Scientist: The target is Replication protein A from Methanococcus maripaludis.

Target sequence: MNYKISELMPNLSGTINAEVVAAYPKKEFSRKDGTKGQLKSLFLKDDTGSIRGTLWNELADFEVKKGDIAEVSGYVKQGYSGLEISVDNIGIIEKSLEHHHHHH

Starting minibinder: SKEEILEKIEKIVDFDDVEEAKKVVLELLDYFEEEKGFEEGSEEWVDIFFYRQFLEYGEDEEDLKEAFKEAKKFLLYLLNQ

The two are predicted to dock like this:
């Protein structure tokens, strides 16, 4: 049930291992009925492609940062401009934000 | 006008200057959000917000160029709603 991003198809539920290329600030919003929602958008890459992901509601509070390697599970949908993953579960495989490289 | 907006959308991928392309896409996103009044949290609202964030925080020029192609498809969808 683990996929490469290039293998994803609309209406597939699955798991990817991806680098978090970007984790954007959480956004709170108000629905028409007055209830509150929130989301956090991610830009995810593996060696085969990239995909945007959305962390909805309580998942938007999950601590994820640029450079993390994450295991992301969710539902793949056809968006207006391409495939997107609506995240059901996320875990950090490797945190890369805390290390120092001699380099470049 | 619709014709004027369509011309702007069609030119997004033709810009040599990444910063000019960003500016045009952001202006178009603002225009459609104002004209359509999408409900917060709706698919269109979320996509508008995503492209704003991607363009505001994006660092990789090749990722931005691909996003301009994707944004063009989305903006054409919005124009025809």
């Amino acid at each position: 049930m683990n996929y490469k991003i290039s293998e994803l198809m609309p209406n597939l539920s699955g798991t990817i291992n991806a680098e978090v290329v970007a984790a954007y600030p959480k956004k709170e919003f108000s629905r028409k009925d007055g209830t509150k929602g929130q989301l956090k958008s991610l830009f995810l890459k593996d060696d085969t492609g990239s995909i945007r992901g959305t962390l909805w509601n309580e998942l938007a509070d999950f601590e994820v940062k640029k450079g993390d390697i994450a295991e992301v599970s969710g539902y793949v949908k056809q968006g207006y401009s391409g495939l997107e993953i609506s995240v059901d579960n996320i875990g950090i495989i490797e945190k890369s934000l805390e290390h120092h490289h001699h380099h470049h | 006008s619709k014709e004027e907006i369509l011309e702007k959308i069609e030119k997004i991928v033709d810009f040599d200057d990444v910063e000019e392309a960003k500016k045009v896409v952001l202006e178009l996103l603002d225009y459609f959000e104002e004209e359509k009044g999408f409900e917060e949290g709706s698919e269109e609202w979320v996509d508008i917000f995503f492209y704003r964030q991607f363009l505001e925080y994006g660092e990789d020029e090749e990722d931005l160029k691909e996003a301009f192609k994707e944004a063009k498809k989305f903006l054409l969808y919005l124009l025809n709603q």

Colleague: All structures and binding changes here reflect a computer model's prediction of each variant's interface, not measurements.

Scientist: Estimate whether mutating the binder's Glu39 to Val, Glu43 to Tyr and Glu44 to Val improves, impairs or maintains binding.

Colleague: It likely impairs predicted binding greatly, so the starting design stays. Binder position 43, in helix 3, loses its salt bridge to target Lys77, and hydrogen bonds to target Tyr80 and the Lys32 backbone disappear. Packing alone apparently cannot replace them.

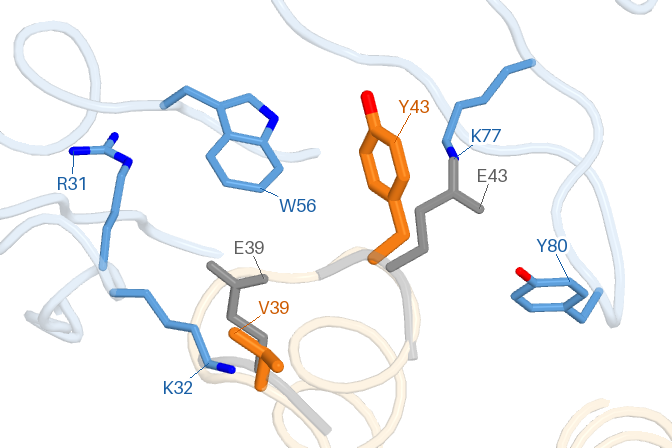
Glu43 to Tyr and Glu39 to Val near target Lys32, Lys77 and Tyr80, with old side chains gray, new ones orange and target residues blue. In every panel, a dashed line is a polar contact in that particular model; the text counts only contacts that most of the models share.

Scientist: Should Asp47 to Leu, Phe54 to Met and Asp63 to Val count as a gain of binding?

Colleague: Yes, a gain is predicted, making this the best design so far. In helix 3, Leu47 trades a salt bridge for packing against target Arg52 and Tyr80, and removes a negative charge beside target Glu84. Met54 reaches target Tyr24, while Val63, in helix 4, meets target Val21 and Phe43. This surface seems to suit nonpolar side chains.

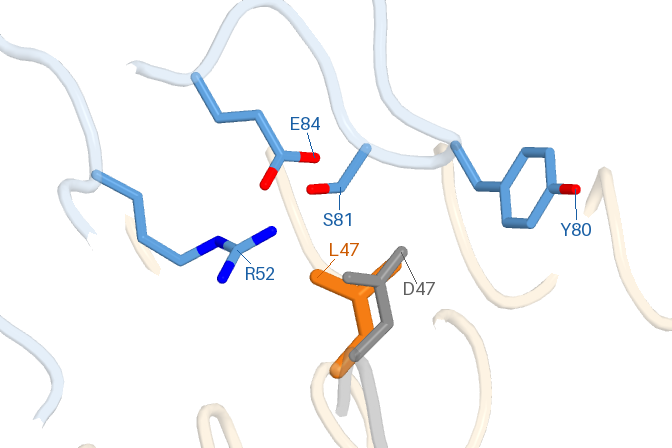
Asp47 to Leu beside target Arg52, Tyr80 and Glu84.

Scientist: Do Leu47 to Trp, Tyr51 to Asp and Tyr77 to Gln impair binding?

Colleague: Yes, modelled binding is impaired. Trp47 touches more of the target's Tyr80 loop and Asp51 pairs with target Arg52, but Gln77 gives up ring packing against Tyr80. That loss, or crowding by tryptophan, may outweigh the additions.

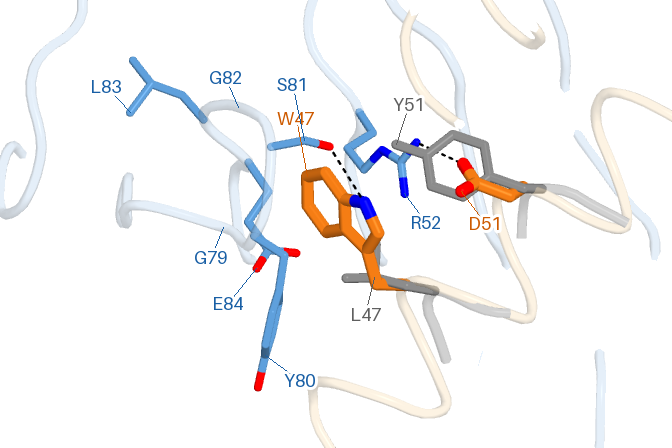
Leu47 to Trp and Tyr51 to Asp near target Arg52, Tyr80 and Ser81.

Scientist: True or false: Leu47 to Glu, Gln53 to Asn and Glu70 to Met make a weaker binder.

Colleague: False; predicted binding barely shifts, and the mutations are dropped. Glu47 restores the salt bridge to target Arg52 but puts like charge near Glu84. Asn53 loses a hydrogen bond to the target's Pro25 backbone, while Met70 adds contact with target Ser81. These effects may cancel.

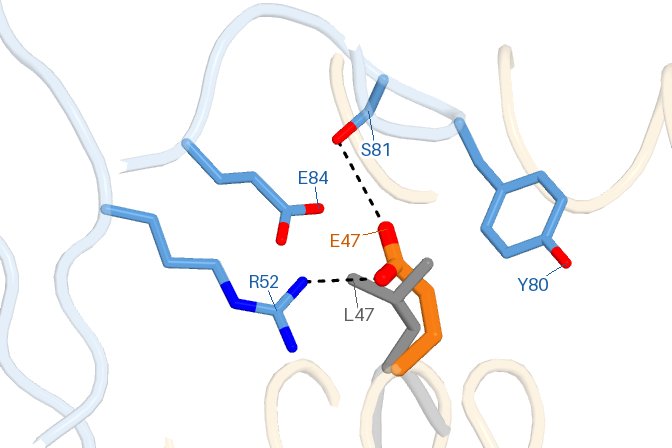
Leu47 to Glu with target Arg52, Ser81 and Glu84.

Scientist: Do Phe50 to Leu, Glu62 to Asp and Phe74 to His hurt binding?

Colleague: Yes, they are expected to hurt it badly. In helix 3, Phe50 lies against target Tyr24, Ser41 and Arg52, and the smaller leucine misses Ser41. Asp62 loses the salt bridge to target Lys45, and His74 no longer reaches target Ser81.

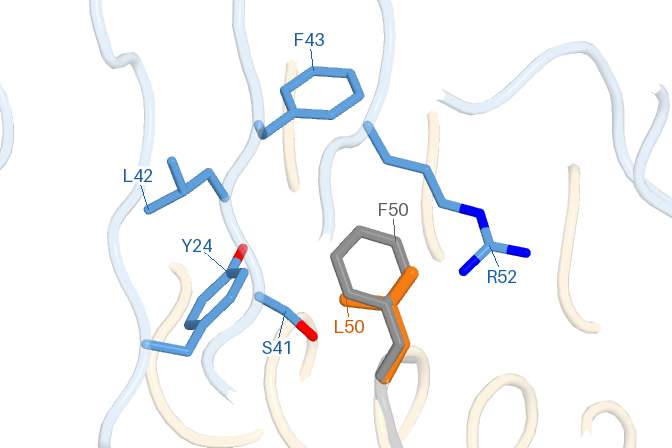
Phe50 to Leu against target Tyr24, Ser41 and Arg52.

Scientist: Do Glu40 to Trp, Met54 to Glu, Tyr57 to Ile and Phe74 to Val bring stronger binding than the best design so far?

Colleague: No, computed binding weakens sharply. The binder's placement is too uncertain to read new contacts. Previously, Met54 and Tyr57 covered target Tyr24 and Phe74 met target Tyr80, so disrupted packing around those rings is one possibility.

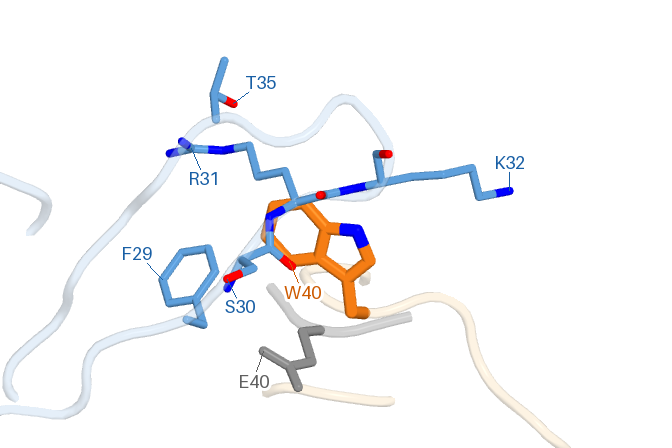
Glu40 to Trp, overlaid on the earlier design's pose, near target Phe29 and Ser30.

Scientist: Estimate the effect of Glu39 to Thr, Glu66 to Leu and Phe74 to His.

Colleague: They likely maintain predicted binding, and are not kept. Thr39 loses the hydrogen bond to target Lys32, Leu66 still meets target Phe43, and His74 retains target Tyr80. Since histidine is tolerated here, step five's loss more probably involves binder position 50 or 62.

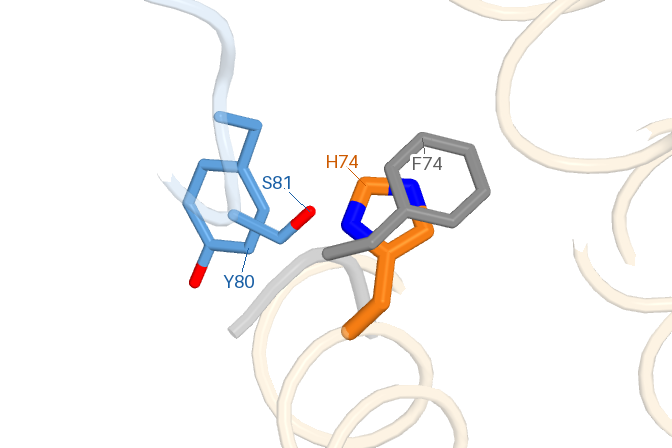
Phe74 to His beside target Tyr80 and Ser81.

Scientist: Is Glu40 to Lys, Tyr51 to Phe, Ala67 to Gly and Glu70 to Met a gain-of-binding variant?

Colleague: Yes, it gains binding in the model and becomes the best design so far. Met70, in helix 4, spans target Phe43 and Arg52. Phe51 and Lys40 shed hydrogen bonds but stay against target Ser81 and Phe29 respectively, while Gly67 grazes Phe43. Better nonpolar packing may explain it, though no mutation is tested alone.

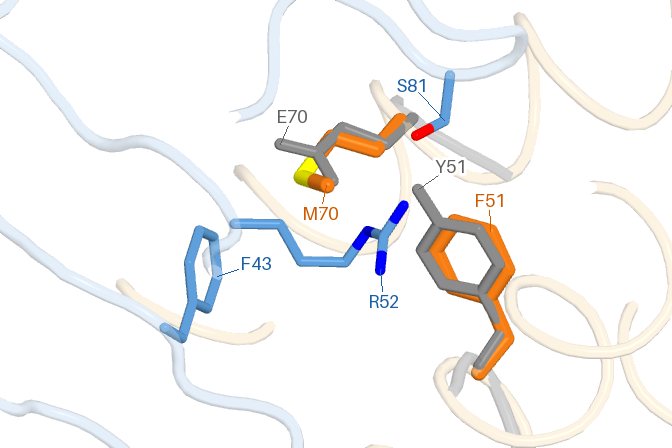
Glu70 to Met and Tyr51 to Phe near target Phe43, Arg52 and Ser81.

Scientist: Do Phe50 to Tyr, Gln53 to Glu, Val63 to Glu and Gly67 to Phe impair binding?

Colleague: Yes, a severe loss is predicted. Tyr50 keeps the same neighbors, but Glu53 loses the hydrogen bond to target Pro25, and neither Glu63 nor Phe67 holds target Phe43. Burying a hydroxyl or adding charge at this nonpolar patch could be costly.

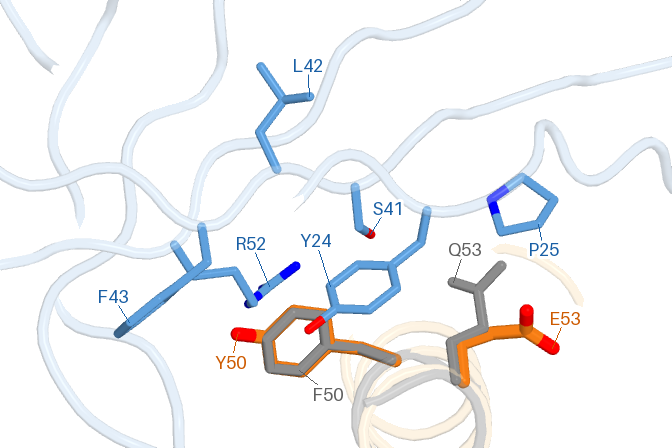
Phe50 to Tyr and Gln53 to Glu near target Tyr24, Pro25 and Phe43.

Scientist: True or false: Glu43 to Asp, Val46 to Thr and Gly58 to Ser weaken binding.

Colleague: False; computed binding hardly moves, so nothing carries forward. Asp43 keeps the salt bridge to target Lys77, and loop residue Ser58 replaces binder Glu59 in hydrogen bonding to target Tyr24. Thr46 only brushes target Leu39 and Trp56, where valine packed.

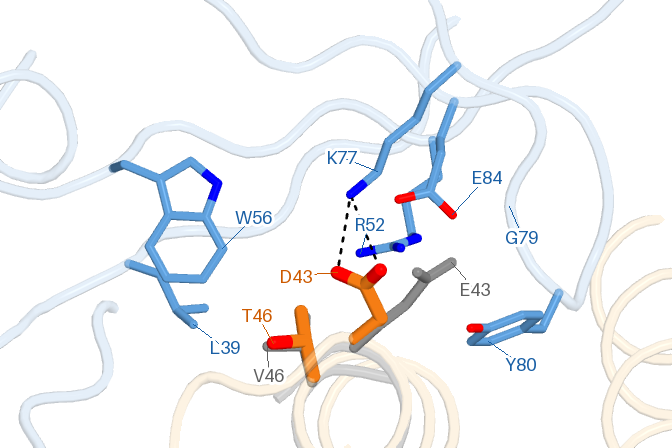
Glu43 to Asp and Val46 to Thr near target Leu39, Trp56 and Lys77.

Scientist: Do Lys40 to Thr, Glu43 to Arg, Val46 to Met and Met54 to Tyr hurt?

Colleague: Yes, modelled binding suffers greatly. Arg43 puts a positive charge beside target Lys77 in place of a salt bridge. The other three keep their partners, making the charge reversal the leading suspect.

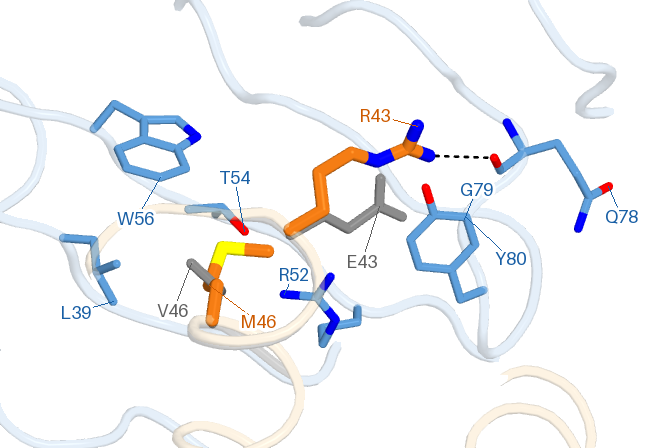
Glu43 to Arg and Val46 to Met near target Trp56, Gln78 and Tyr80.

Scientist: Do Glu10 to Asn, Glu44 to Ile and Val46 to Thr bring stronger binding?

Colleague: No; predicted binding matches the best design so far, which stays. Position 10, in binder helix 1, makes no lasting target contact, and Ile44 still rests on target Tyr80. Thr46 again loosens contact with target Leu39 and Trp56, apparently at little cost.

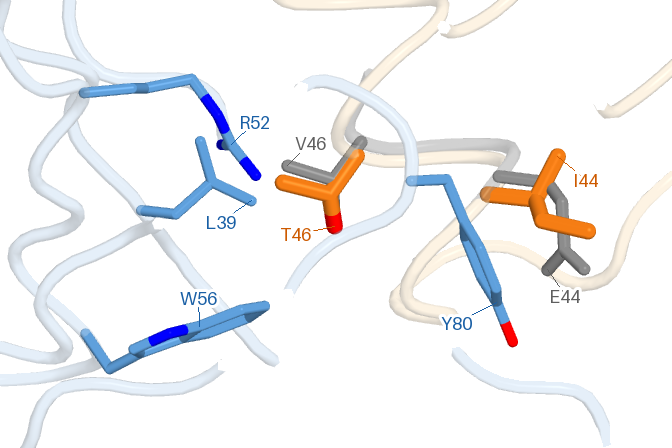
Val46 to Thr and Glu44 to Ile near target Leu39, Trp56 and Tyr80.

Scientist: Estimate how Glu44 to Tyr, Lys73 to Trp, Phe74 to Ile and Tyr77 to Val affect binding.

Colleague: They are expected to impair it greatly. Binder positions 74 and 77, in helix 4, lose their rings and their hydrogen bonds to target Tyr80, which Val77 scarcely reaches. Binder Glu43 also loses its salt bridge, suggesting this whole region is disturbed.

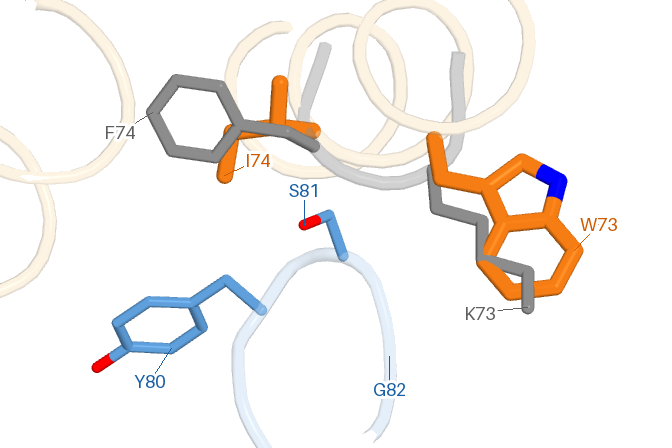
Lys73 to Trp and Phe74 to Ile beside target Tyr80 and Ser81.

Scientist: Should Leu47 to Arg, Gln53 to Thr, Val63 to Met and Lys73 to Gln count as a gain?

Colleague: No, predicted binding falls steeply, and no reliable arrangement emerges to explain why. Leu47 sat against target Arg52, so an arginine there might be repelled.

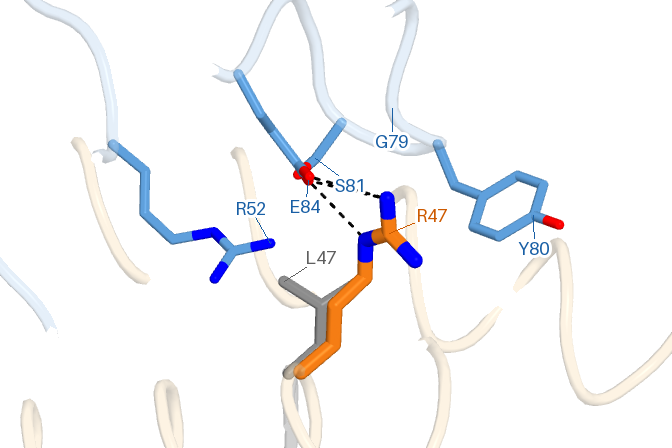
Leu47 to Arg near target Arg52, Tyr80 and Glu84.

Scientist: Do Leu26 to Lys, Glu43 to Asp and Gly58 to Ser impair binding?

Colleague: No, they improve computed binding, giving the best design so far. Asp43 holds target Lys77 while avoiding target Glu84, Ser58 hydrogen bonds to target Tyr24, and binder Phe50 gains target Phe43. Lys26, in helix 2, has no stable target contact. Asp43 and Ser58 were neutral alongside Thr46, so the contacts leave the credit unsettled.

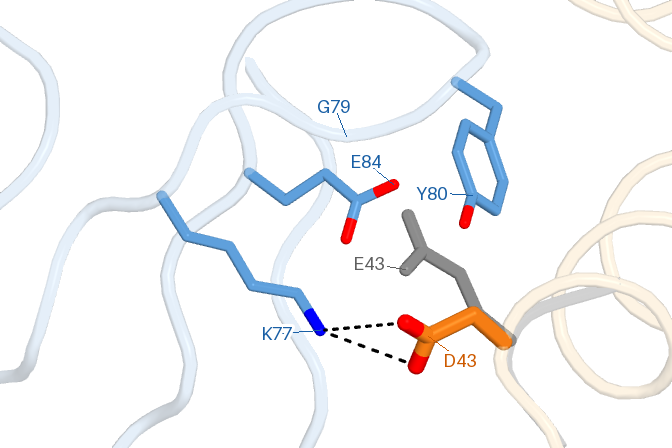
Glu43 to Asp with target Lys77, Tyr80 and Glu84.

Scientist: True or false: Trp45 to Tyr, Phe51 to Met, Met54 to Trp and Gly67 to Leu make a weaker binder.

Colleague: True, it is predicted to be much weaker. Tyr45 loses target Lys27 and only skims Phe29, while Met51 nearly loses target Ser81. Trp54 adds contacts with target Arg52 and Ser41, which seemingly cannot compensate.

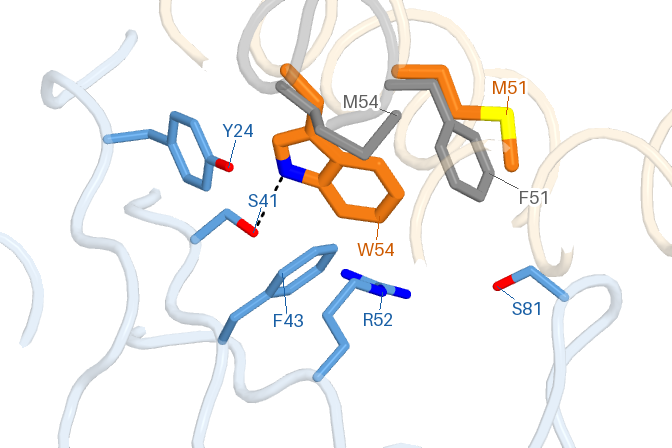
Met54 to Trp and Phe51 to Met near target Tyr24, Ser41, Arg52 and Ser81.

Scientist: Which design is best overall?

Colleague: The one from step fifteen, which also carries the mutations of steps two and eight. Its predicted binding is far better than the starting design's.

Final sequence: SKEEILEKIEKIVDFDDVEEAKKVVKELLDYFEEEKGFEKGSDEWVLIFFFRQMLEYSEDEEVLKEGFKMAKKFLLYLLNQ

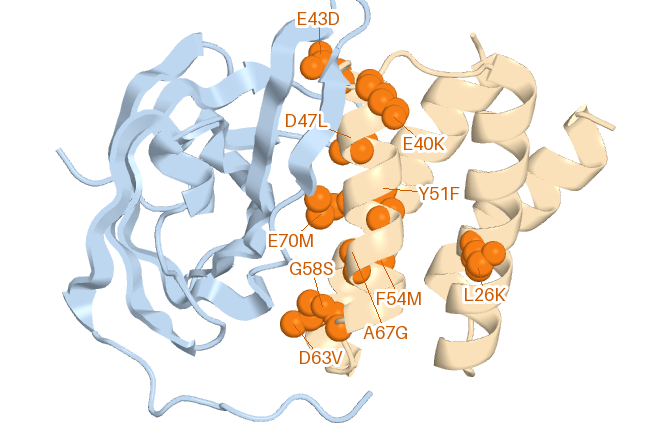
The final complex, with the target pale blue, the binder pale orange and side chains that differ from the start as orange spheres.

Scientist: What does this target want from a binder?

Colleague: The predictions favor a largely nonpolar face on binder helices 3 and 4. Leu47, Phe50, Met54, Val63 and Met70 cover the patch around target Tyr24, Phe43 and Arg52. Aromatic binder residues flank it: Trp45 against target Lys27 and Phe29, Tyr57 against Tyr24, and Phe51, Phe74 and Tyr77 around target Tyr80 and Ser81. The favored polar anchors are an acid at binder position 43 for target Lys77, Gln53 for the target's Pro25 backbone and Ser58 for its Tyr24.

The predictions disfavor losing that acid, placing arginine beside the target's positive charges, and trimming the binder's aromatic contacts, although each lesson comes from grouped mutations. Bulkier side chains with extra contacts do not reliably improve predicted binding.